# Interface mutations in a minibinder against sigma-70 region 4

The target was region 4 of a sigma-70 protein from Thomasclavelia, possibly one domain of a longer chain.

Target sequence: MDYNERVQYLKSYRDKLDQLTYVDGQIMGIKAISYGPALGTRQSIEQLYAKKEAIFNEMEKIEHTIDTLKNIQERLVLKYAYIHLMQYDEIAKKMGFSERNVYRYRRNAINNLEI

The starting design was a helical minibinder of 74 residues: DDDDSNDTVPELEAQLKALKAQMEEAAKNDPKRLKKLQKRLKRIARRAAKHAGSPEGMELEFFVETVMLRFFNQ

Predicted structure:
């Protein structure tokens, strides 16, 4: 997997968060309008909860991939950048690094990923 | 089980791993137990926050947040 493919893999965490928000909205909508046995003309609540579990499993795979990195600074930079979606100047302040060092740890982390 | 506990990061990580496994099982068929386990998760979260000044503590807080996201939205 090349560098850009690794970046897209990490960025997919945000896509899965967005999918989770959409599924949660579908569940809330069904609960708000459900009055009886006419429910379930599209997706059942059970199917939506199963979809949520699949999304969480995919998110956990990404988290595990990051957790296999041996260097804790590399793991933290990826978690802040791609899981918490923190801006790089905020990551630098939080970790006590220059922004340049944050980008260096990010680049090294992505090169060290085993996907 | 005191909120002022001085558990180390490795000890809290081990507790959180065990708790997550128990919550995964309880979520299938035991909502009363899941609710009880959620209270334990809140205690671990408070203890983990005491370590937020170290890289290891920062990672522990990430782990807590991912478990909360999964099991407090159900």
């Amino acid at each position: 997997m090349d560098y850009n493919e690794r970046v897209q893999y990490l960025k997919s965490y945000r896509d899965k968060l967005d999918q989770l928000t959409y599924v949660d909205g579908q569940i809330m909508g069904i609960k708000a309008i459900s009055y009886g046995p006419a429910l379930g003309t599209r997706q059942s609540i059970e199917q939506l909860y199963a979809k949520k579990e699949a999304i969480f499993n995919e998110m956990e795979k990404i988290e595990h991939t990051i957790d296999t990195l041996k260097n804790i600074q590399e793991r933290l930079v990826l978690k802040y950048a791609y899981i918490h979606l923190m801006q790089y100047d905020e990551i630098a302040k939080k970790m006590g690094f220059s922004e340049r060092n944050v980008y260096r740890y990010r680049r090294n982390a992505i090169n060290n990923l085993e996907i | 089980d005191d909120d002022d506990s001085n558990d180390t990061v490795p000890e809290l990580e081990a507790q959180l791993k065990a708790l997550k496994a128990q919550m995964e099982e309880a979520a299938k068929n035991d909502p009363k137990r899941l609710k009880k386990l959620q209270k334990r998760l809140k205690r671990i979260a408070r203890r983990a926050a005491k370590h937020a000044g170290s890289p290891e503590g920062m990672e522990l807080e990430f782990f807590v947040e991912t478990v909360m996201l999964r099991f407090f939205n159900q």

The site lay mainly on the target's helices. It offered nonpolar surface around I72, L76 and Y80 and around Y13, L17 and F56, together with acidic residues (E53, E60, E63, D67) and basic ones (R75, K79).

All structures and binding outcomes described here came from computation rather than experiment. At each step, mutations were applied to the best design so far, termed the reference, and the variant was compared with it.

## P55F/E59Y

On binder helix 3, P55 rested against target I72. Binder E59 touched target I72 and L76 and formed salt bridges with R75 and K79, but lay near the like-charged D67. The prediction pointed to a loss in affinity. F55 reached target I72, Q73, L76, M95 and F97, and Y59 hydrogen-bonded to target D67. These added contacts apparently did not repay the extra bulk or the lost charge pairing.

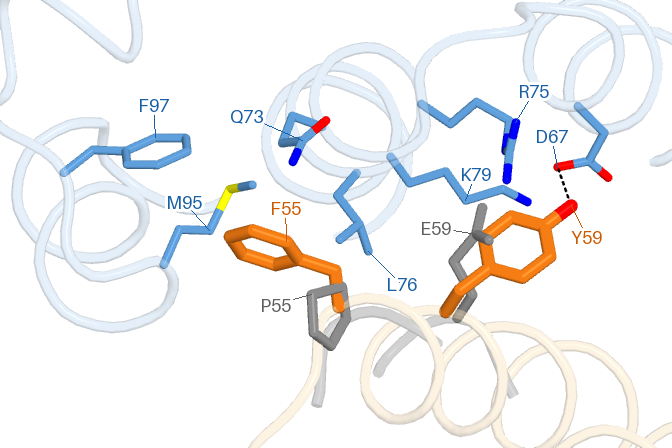
P55F/E59Y near target D67, R75, L76 and M95, with old side chains in gray, new ones in orange and target residues in blue. Dashes in these pictures mark polar contacts in a single prediction; the description keeps to bonds found in a majority of the models.

## P55M/F62L

Binder P55 touched target I72, while F62, further along helix 3, lay against target L76, K79, Y80 and H84. The pair made predicted binding far weaker. The variant could not be placed reliably on the target, so no contacts were available to implicate either mutation.

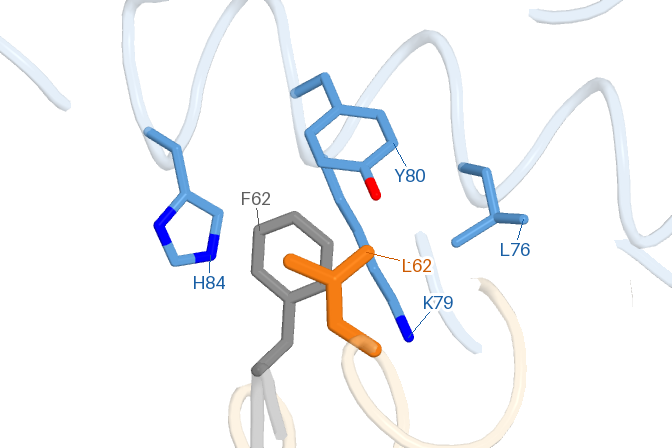
F62L with target L76, K79, Y80 and H84.

## K20D/E59W

K20, on binder helix 1, formed a salt bridge with target E60, as binder E59 did with target R75 and K79. When K20D/E59W was modeled, the complex was strongly destabilized. No dependable arrangement emerged. Aspartate may have repelled target E60, and tryptophan may have been too large for its position.

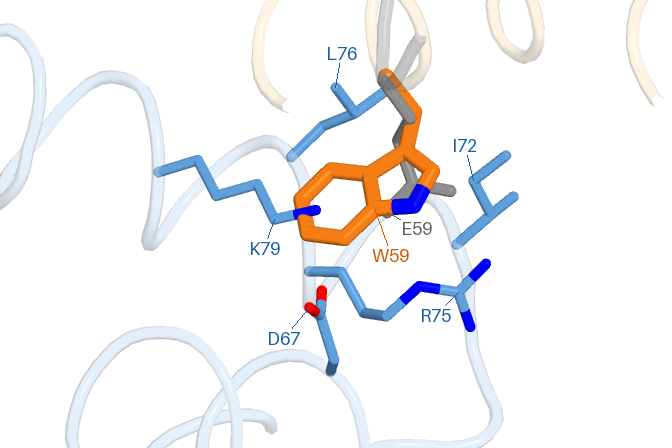
E59W overlaid on the reference pose, near target D67, I72, R75 and K79.

## K20H/F62N

This step replaced the binder lysine paired with target E60 and the phenylalanine lying against target L76 and Y80. The computed result suggested a large loss in affinity. The binding geometry was unresolved, but a mostly neutral histidine would weaken the salt bridge, and polar asparagine would cover nonpolar surface poorly.

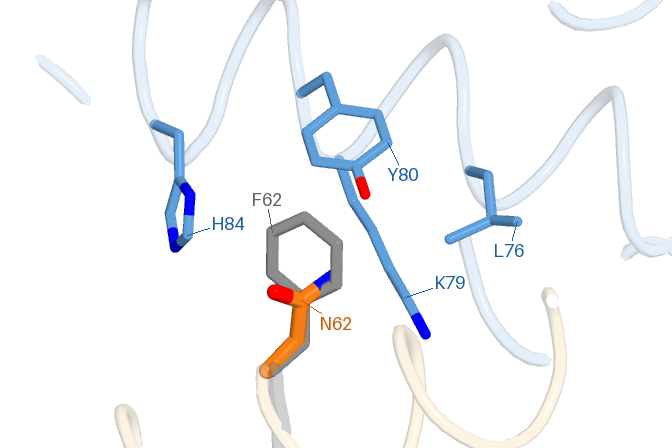
F62N overlaid on the reference pose, near target L76, K79, Y80 and H84.

## L69I/R70Y

Late in binder helix 3, L69 and R70 both touched target F56, and R70 formed salt bridges with target E53 and E60. The mutations made modeled binding much weaker. I69 only grazed target L17 and H84, while Y70 hydrogen-bonded to target Y13 and E63 and met F56 and M59. Binder M58 gained contacts with target Y80, K94 and M95, but binder E59 and T66 lost target L76 and E63, respectively. The lost salt bridges and loose fit at position 69 plausibly outweighed the gains.

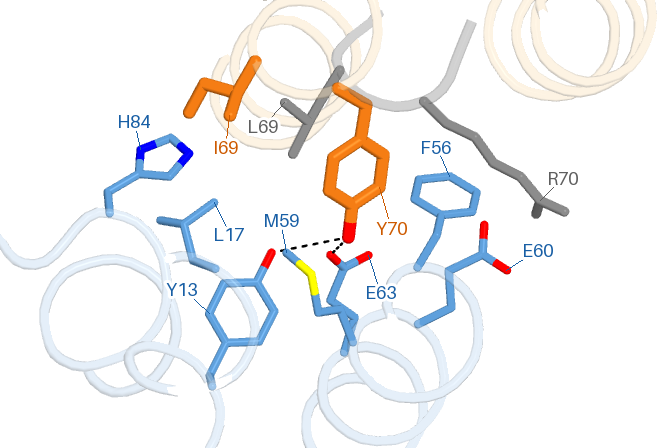
L69I/R70Y with target Y13, L17, F56, E60 and E63.

## E59Q/R70Y

Both original binder residues formed salt bridges, E59 with target R75 and K79, and R70 with target E53 and E60. In the model, the complex was severely destabilized. No trustworthy placement was found. Removing both sets of charge pairs may have left too little to orient the helix.

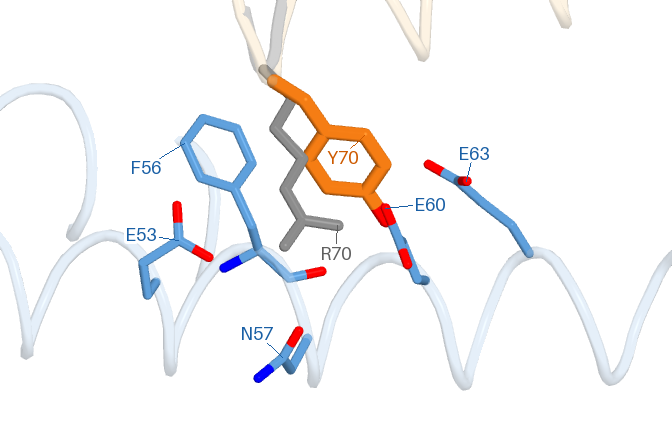
R70Y overlaid on the reference pose, near target E53, F56 and E60.

## L69I/R70H

Binder L69 and R70 shared target F56, with the arginine also reaching target E53 and E60. A large drop in affinity was predicted. H70 kept target F56 but made no salt bridge, and I69 merely brushed target L17, L20, F56 and M59. Binder F62 also lost target Y80, and binder T66 lost target E63. Lost charge and the poorer helical fit of β-branched isoleucine could both have contributed.

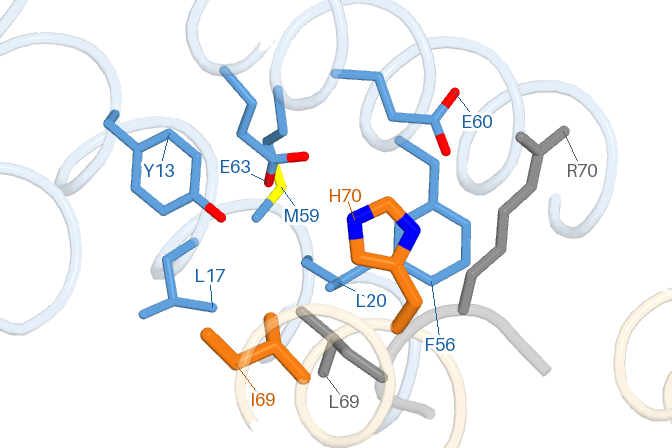
L69I/R70H with target L17, L20, F56, M59 and E60.

## K42R/L69R

K42, on binder helix 2, had no persistent contact with the target, whereas binder L69 touched target F56. The pair made predicted binding stronger, and the variant became the reference. R42 still made no steady contact. R69 hydrogen-bonded to target Y13 and lay along L17, F56 and M59. Arginine's long aliphatic stem and polar tip probably suited this mixed surface, although the two mutations were not tested separately.

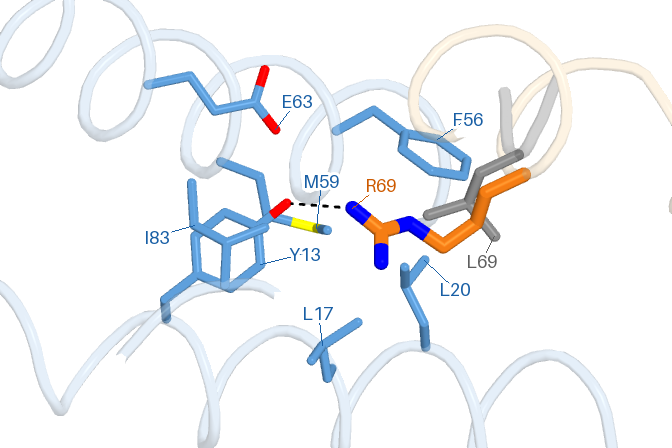
L69R with target Y13, L17, F56 and M59.

## T66H/R69W

In the new reference, T66 on binder helix 3 touched target E63, and R69 hydrogen-bonded to target Y13. When T66H/R69W was modeled, the complex was greatly destabilized. H66 hydrogen-bonded to target E63, while W69 met target L17, L20 and F56 but lost the bond to Y13. This suggested that nonpolar bulk could not replace arginine's polar tip, though the histidine may also have been costly.

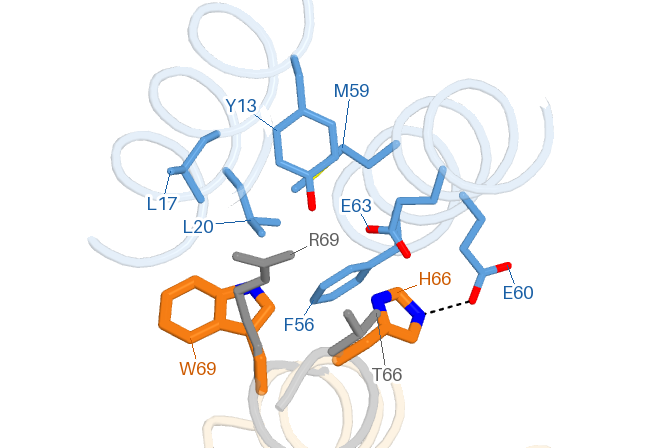
T66H/R69W with target Y13, L17, L20, F56 and E63.

## E59T/R70K

Binder E59 still paired with target R75 and K79, and binder R70 with target E53 and E60. The calculation indicated a steep loss in affinity. The variant's position on the target was uncertain. Lysine retained the positive charge, so its shorter reach, or the small β-branched threonine at position 59, may have been responsible.

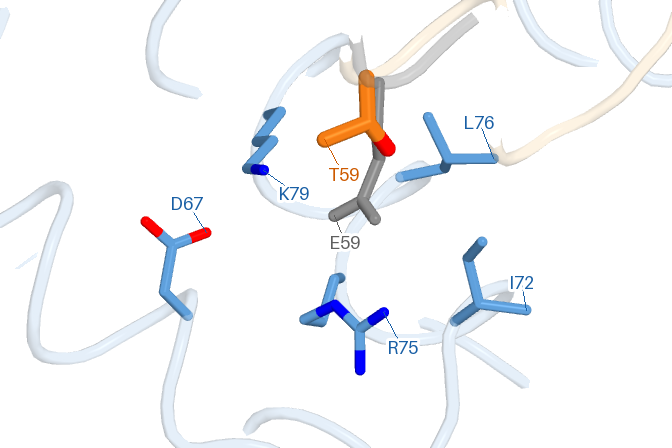
E59T overlaid on the reference pose, near target I72, R75, L76 and K79.

## E59P/F62I

Besides its salt bridges, binder E59 touched target I72 and L76, while F62 now lay against target K79, Y80, I83 and H84. These mutations made computed binding far weaker. No well-defined complex resulted. Proline lacks the backbone amide hydrogen needed within a helix and may have distorted helix 3, but the isoleucine's share was unknown.

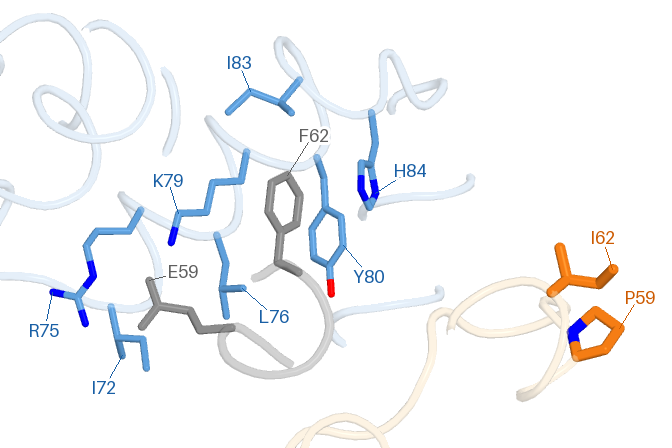
E59P/F62I overlaid on the reference pose, near target I72, L76, Y80 and H84.

## P55N/E59V

Binder P55 and E59 both touched target I72, with E59 also bridging to target R75 and K79. Modeling showed a heavily destabilized complex. N55 and V59 each contacted target I72 and L76, but neither engaged R75 or K79. Valine may have been too short to compensate for the salt bridges, and asparagine placed a polar group against nonpolar surface.

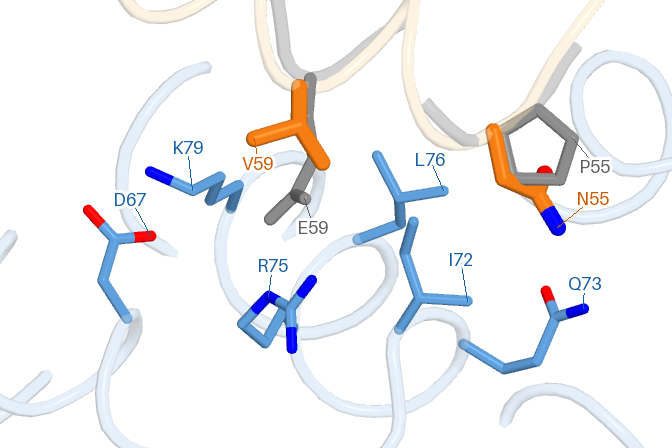
P55N/E59V with target I72, R75, L76 and K79.

## P55L/E65A

Binder P55 sat against target I72, and E65, also on helix 3, hydrogen-bonded to target H84. The expected effect was a large loss in affinity. The model gave no reliable view of the new contacts. Alanine could not keep the side-chain hydrogen bond, and replacing proline may have altered the start of the helix.

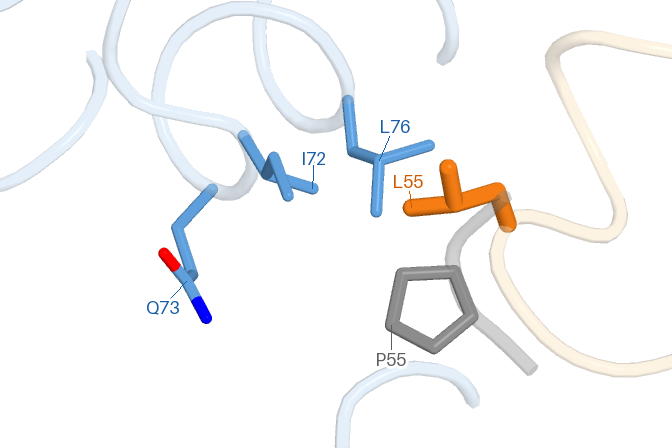
P55L with target I72, Q73 and L76.

## E59W/F62W

Binder E59 and F62 lay about one helical turn apart, together covering target residues from I72 to H84. The double mutation made predicted binding much weaker. The binder found no convincing placement, perhaps because two neighboring indole rings crowded the contact face.

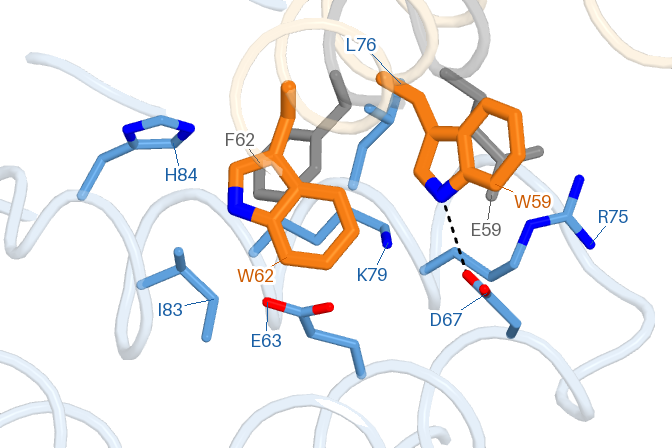
E59W/F62W with target R75, L76, K79, I83 and H84.

## F62D/R70W

Binder F62 contacted target K79, Y80, I83 and H84, and binder R70 engaged target E53, F56 and E60. Once the pair was modeled, the complex was sharply destabilized. Its geometry remained undetermined. Aspartate would be costly to bury, and tryptophan could offer no positive charge to the target's glutamates.

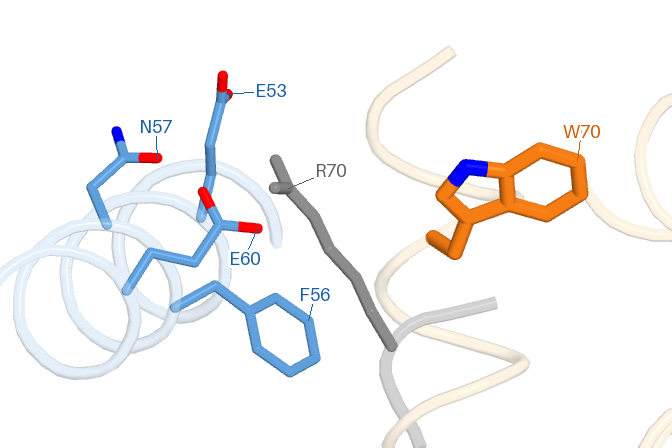
R70W with target E53, F56, N57 and E60.

## E59L/F62L

Binder E59 bridged to target R75 and K79 while lying near the acidic D67, and binder F62 touched target K79, Y80, I83 and H84. The prediction pointed to a gain in affinity, and this variant became the reference. L59 lay against target I72, R75 and L76. L62 contacted target Y80 and H84, with a backbone hydrogen bond to the latter. Binder R69 gained a hydrogen bond to the backbone of target I83, while R70 lost its salt bridge to target E53.

The salt bridges at position 59 were therefore dispensable in this setting. Leucine probably replaced them with well-fitting nonpolar contact while relieving repulsion from target D67. F62L had fared badly alongside P55M in the starting design, so its effect could not be judged apart from its partner and background.

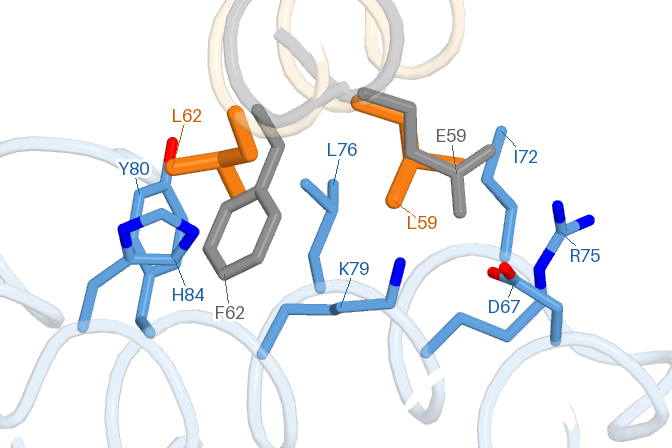
E59L/F62L with target D67, I72, R75, L76, Y80 and H84.

## Q22E/R33K

Neither Q22, on binder helix 1, nor R33, on helix 2, touched the target consistently. The mutations left predicted binding about the same and were not carried forward. E22 and K33 also lacked lasting contacts, which probably explained the neutral result.

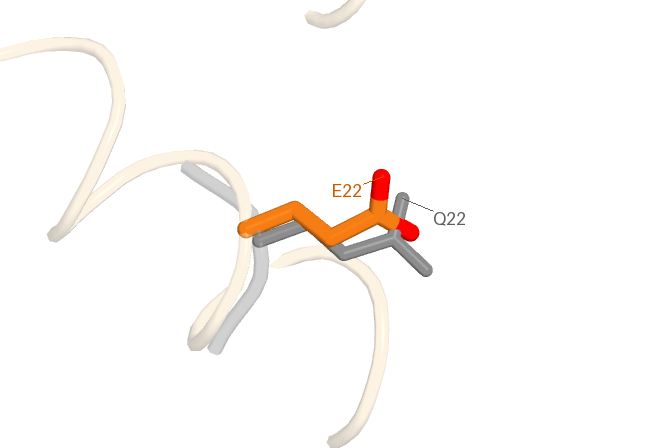
Q22E, with no target residue near enough to be drawn.

## L62I/R70V

Binder L62 met target Y80 and H84, while R70 lay on target F56 and paired with E60. When L62I/R70V was modeled, the complex was strongly destabilized. I62 kept the leucine's contacts and added target K79, V70 touched target L20 and F56, and binder E65 gained packing against target H84. The missing salt bridge was a plausible cost, as was placing two β-branched residues in a helix.

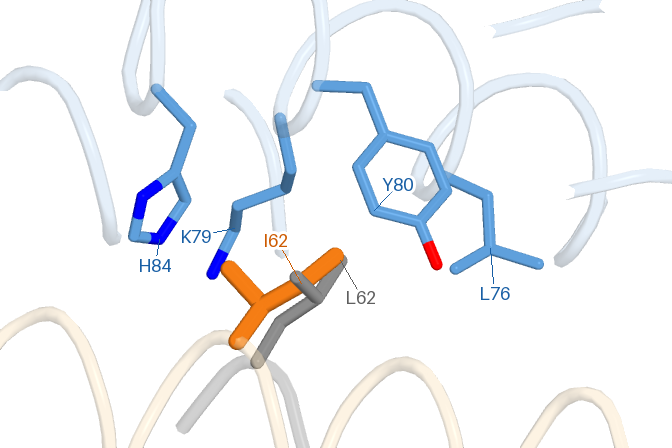
L62I with target L76, K79, Y80 and H84.

## E24Y/R69K

E24, on binder helix 1, lay near the like-charged target E60. Binder R69 touched target L17 and hydrogen-bonded to Y13 and the I83 backbone. The computed outcome was a loss in affinity. Y24 contacted and hydrogen-bonded to target E53, but K69 only skimmed target H84. Binder E65 exchanged its hydrogen bond to target H84 for simple packing, and R70 gained a salt bridge with target E63. Lysine's failure to reproduce arginine's hydrogen bonds probably outweighed these gains.

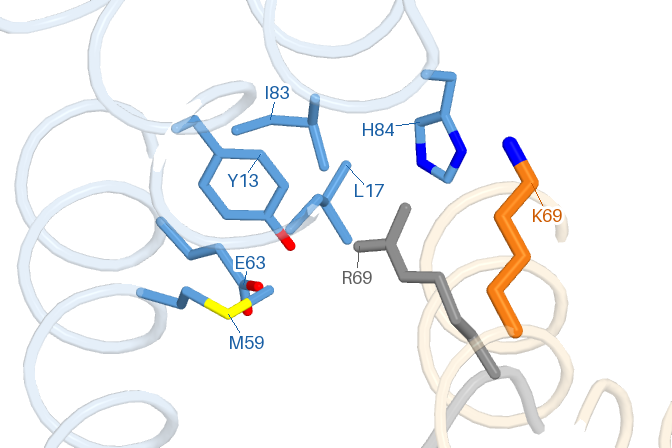
R69K with target Y13, L17, I83 and H84.

## The K42R/E59L/F62L/L69R design

The best design overall carried K42R/E59L/F62L/L69R. It was predicted to bind far better than the starting design, and its interface was modeled with confidence.

Final sequence: DDDDSNDTVPELEAQLKALKAQMEEAAKNDPKRLKKLQKRLRRIARRAAKHAGSPEGMLLELFVETVMRRFFNQ

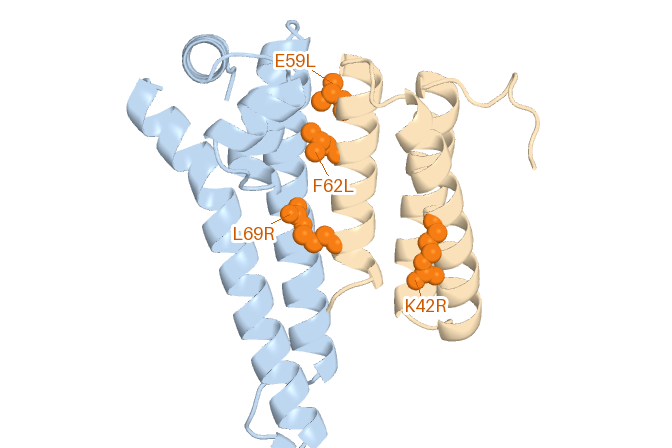
The final complex, with the target in pale blue, the binder in pale orange and side chains that differ from the start as orange spheres.

The predictions favored an interface carried by binder helix 3, with moderately sized nonpolar residues along its first turns. Binder P55 and E56 met target I72, and M58 covered target L76, Y80 and M95. Leucines at binder positions 59 and 62 were favored as a pair, the first against target I72, R75 and L76 and the second against target Y80 and H84.

Further along, the models preferred long side chains with polar ends. Binder E65 hydrogen-bonded to target H84, and arginine at 69 combined nonpolar contact with hydrogen bonds to target Y13 and the I83 backbone. Arginine at 70 lay on target F56 and, with binder K20 from helix 1, complemented target E60.

The predictions argued against aromatic residues or proline at binder position 59, against asparagine, aspartate, isoleucine or tryptophan at 62, and against treating lysine as equivalent to arginine at 69 or 70. Every variant that replaced binder K20, P55 or R70 also ranked lower. Because mutations always came in pairs, these preferences were inferences, but together they favored well-fitted leucines and retained interface arginines over added bulk.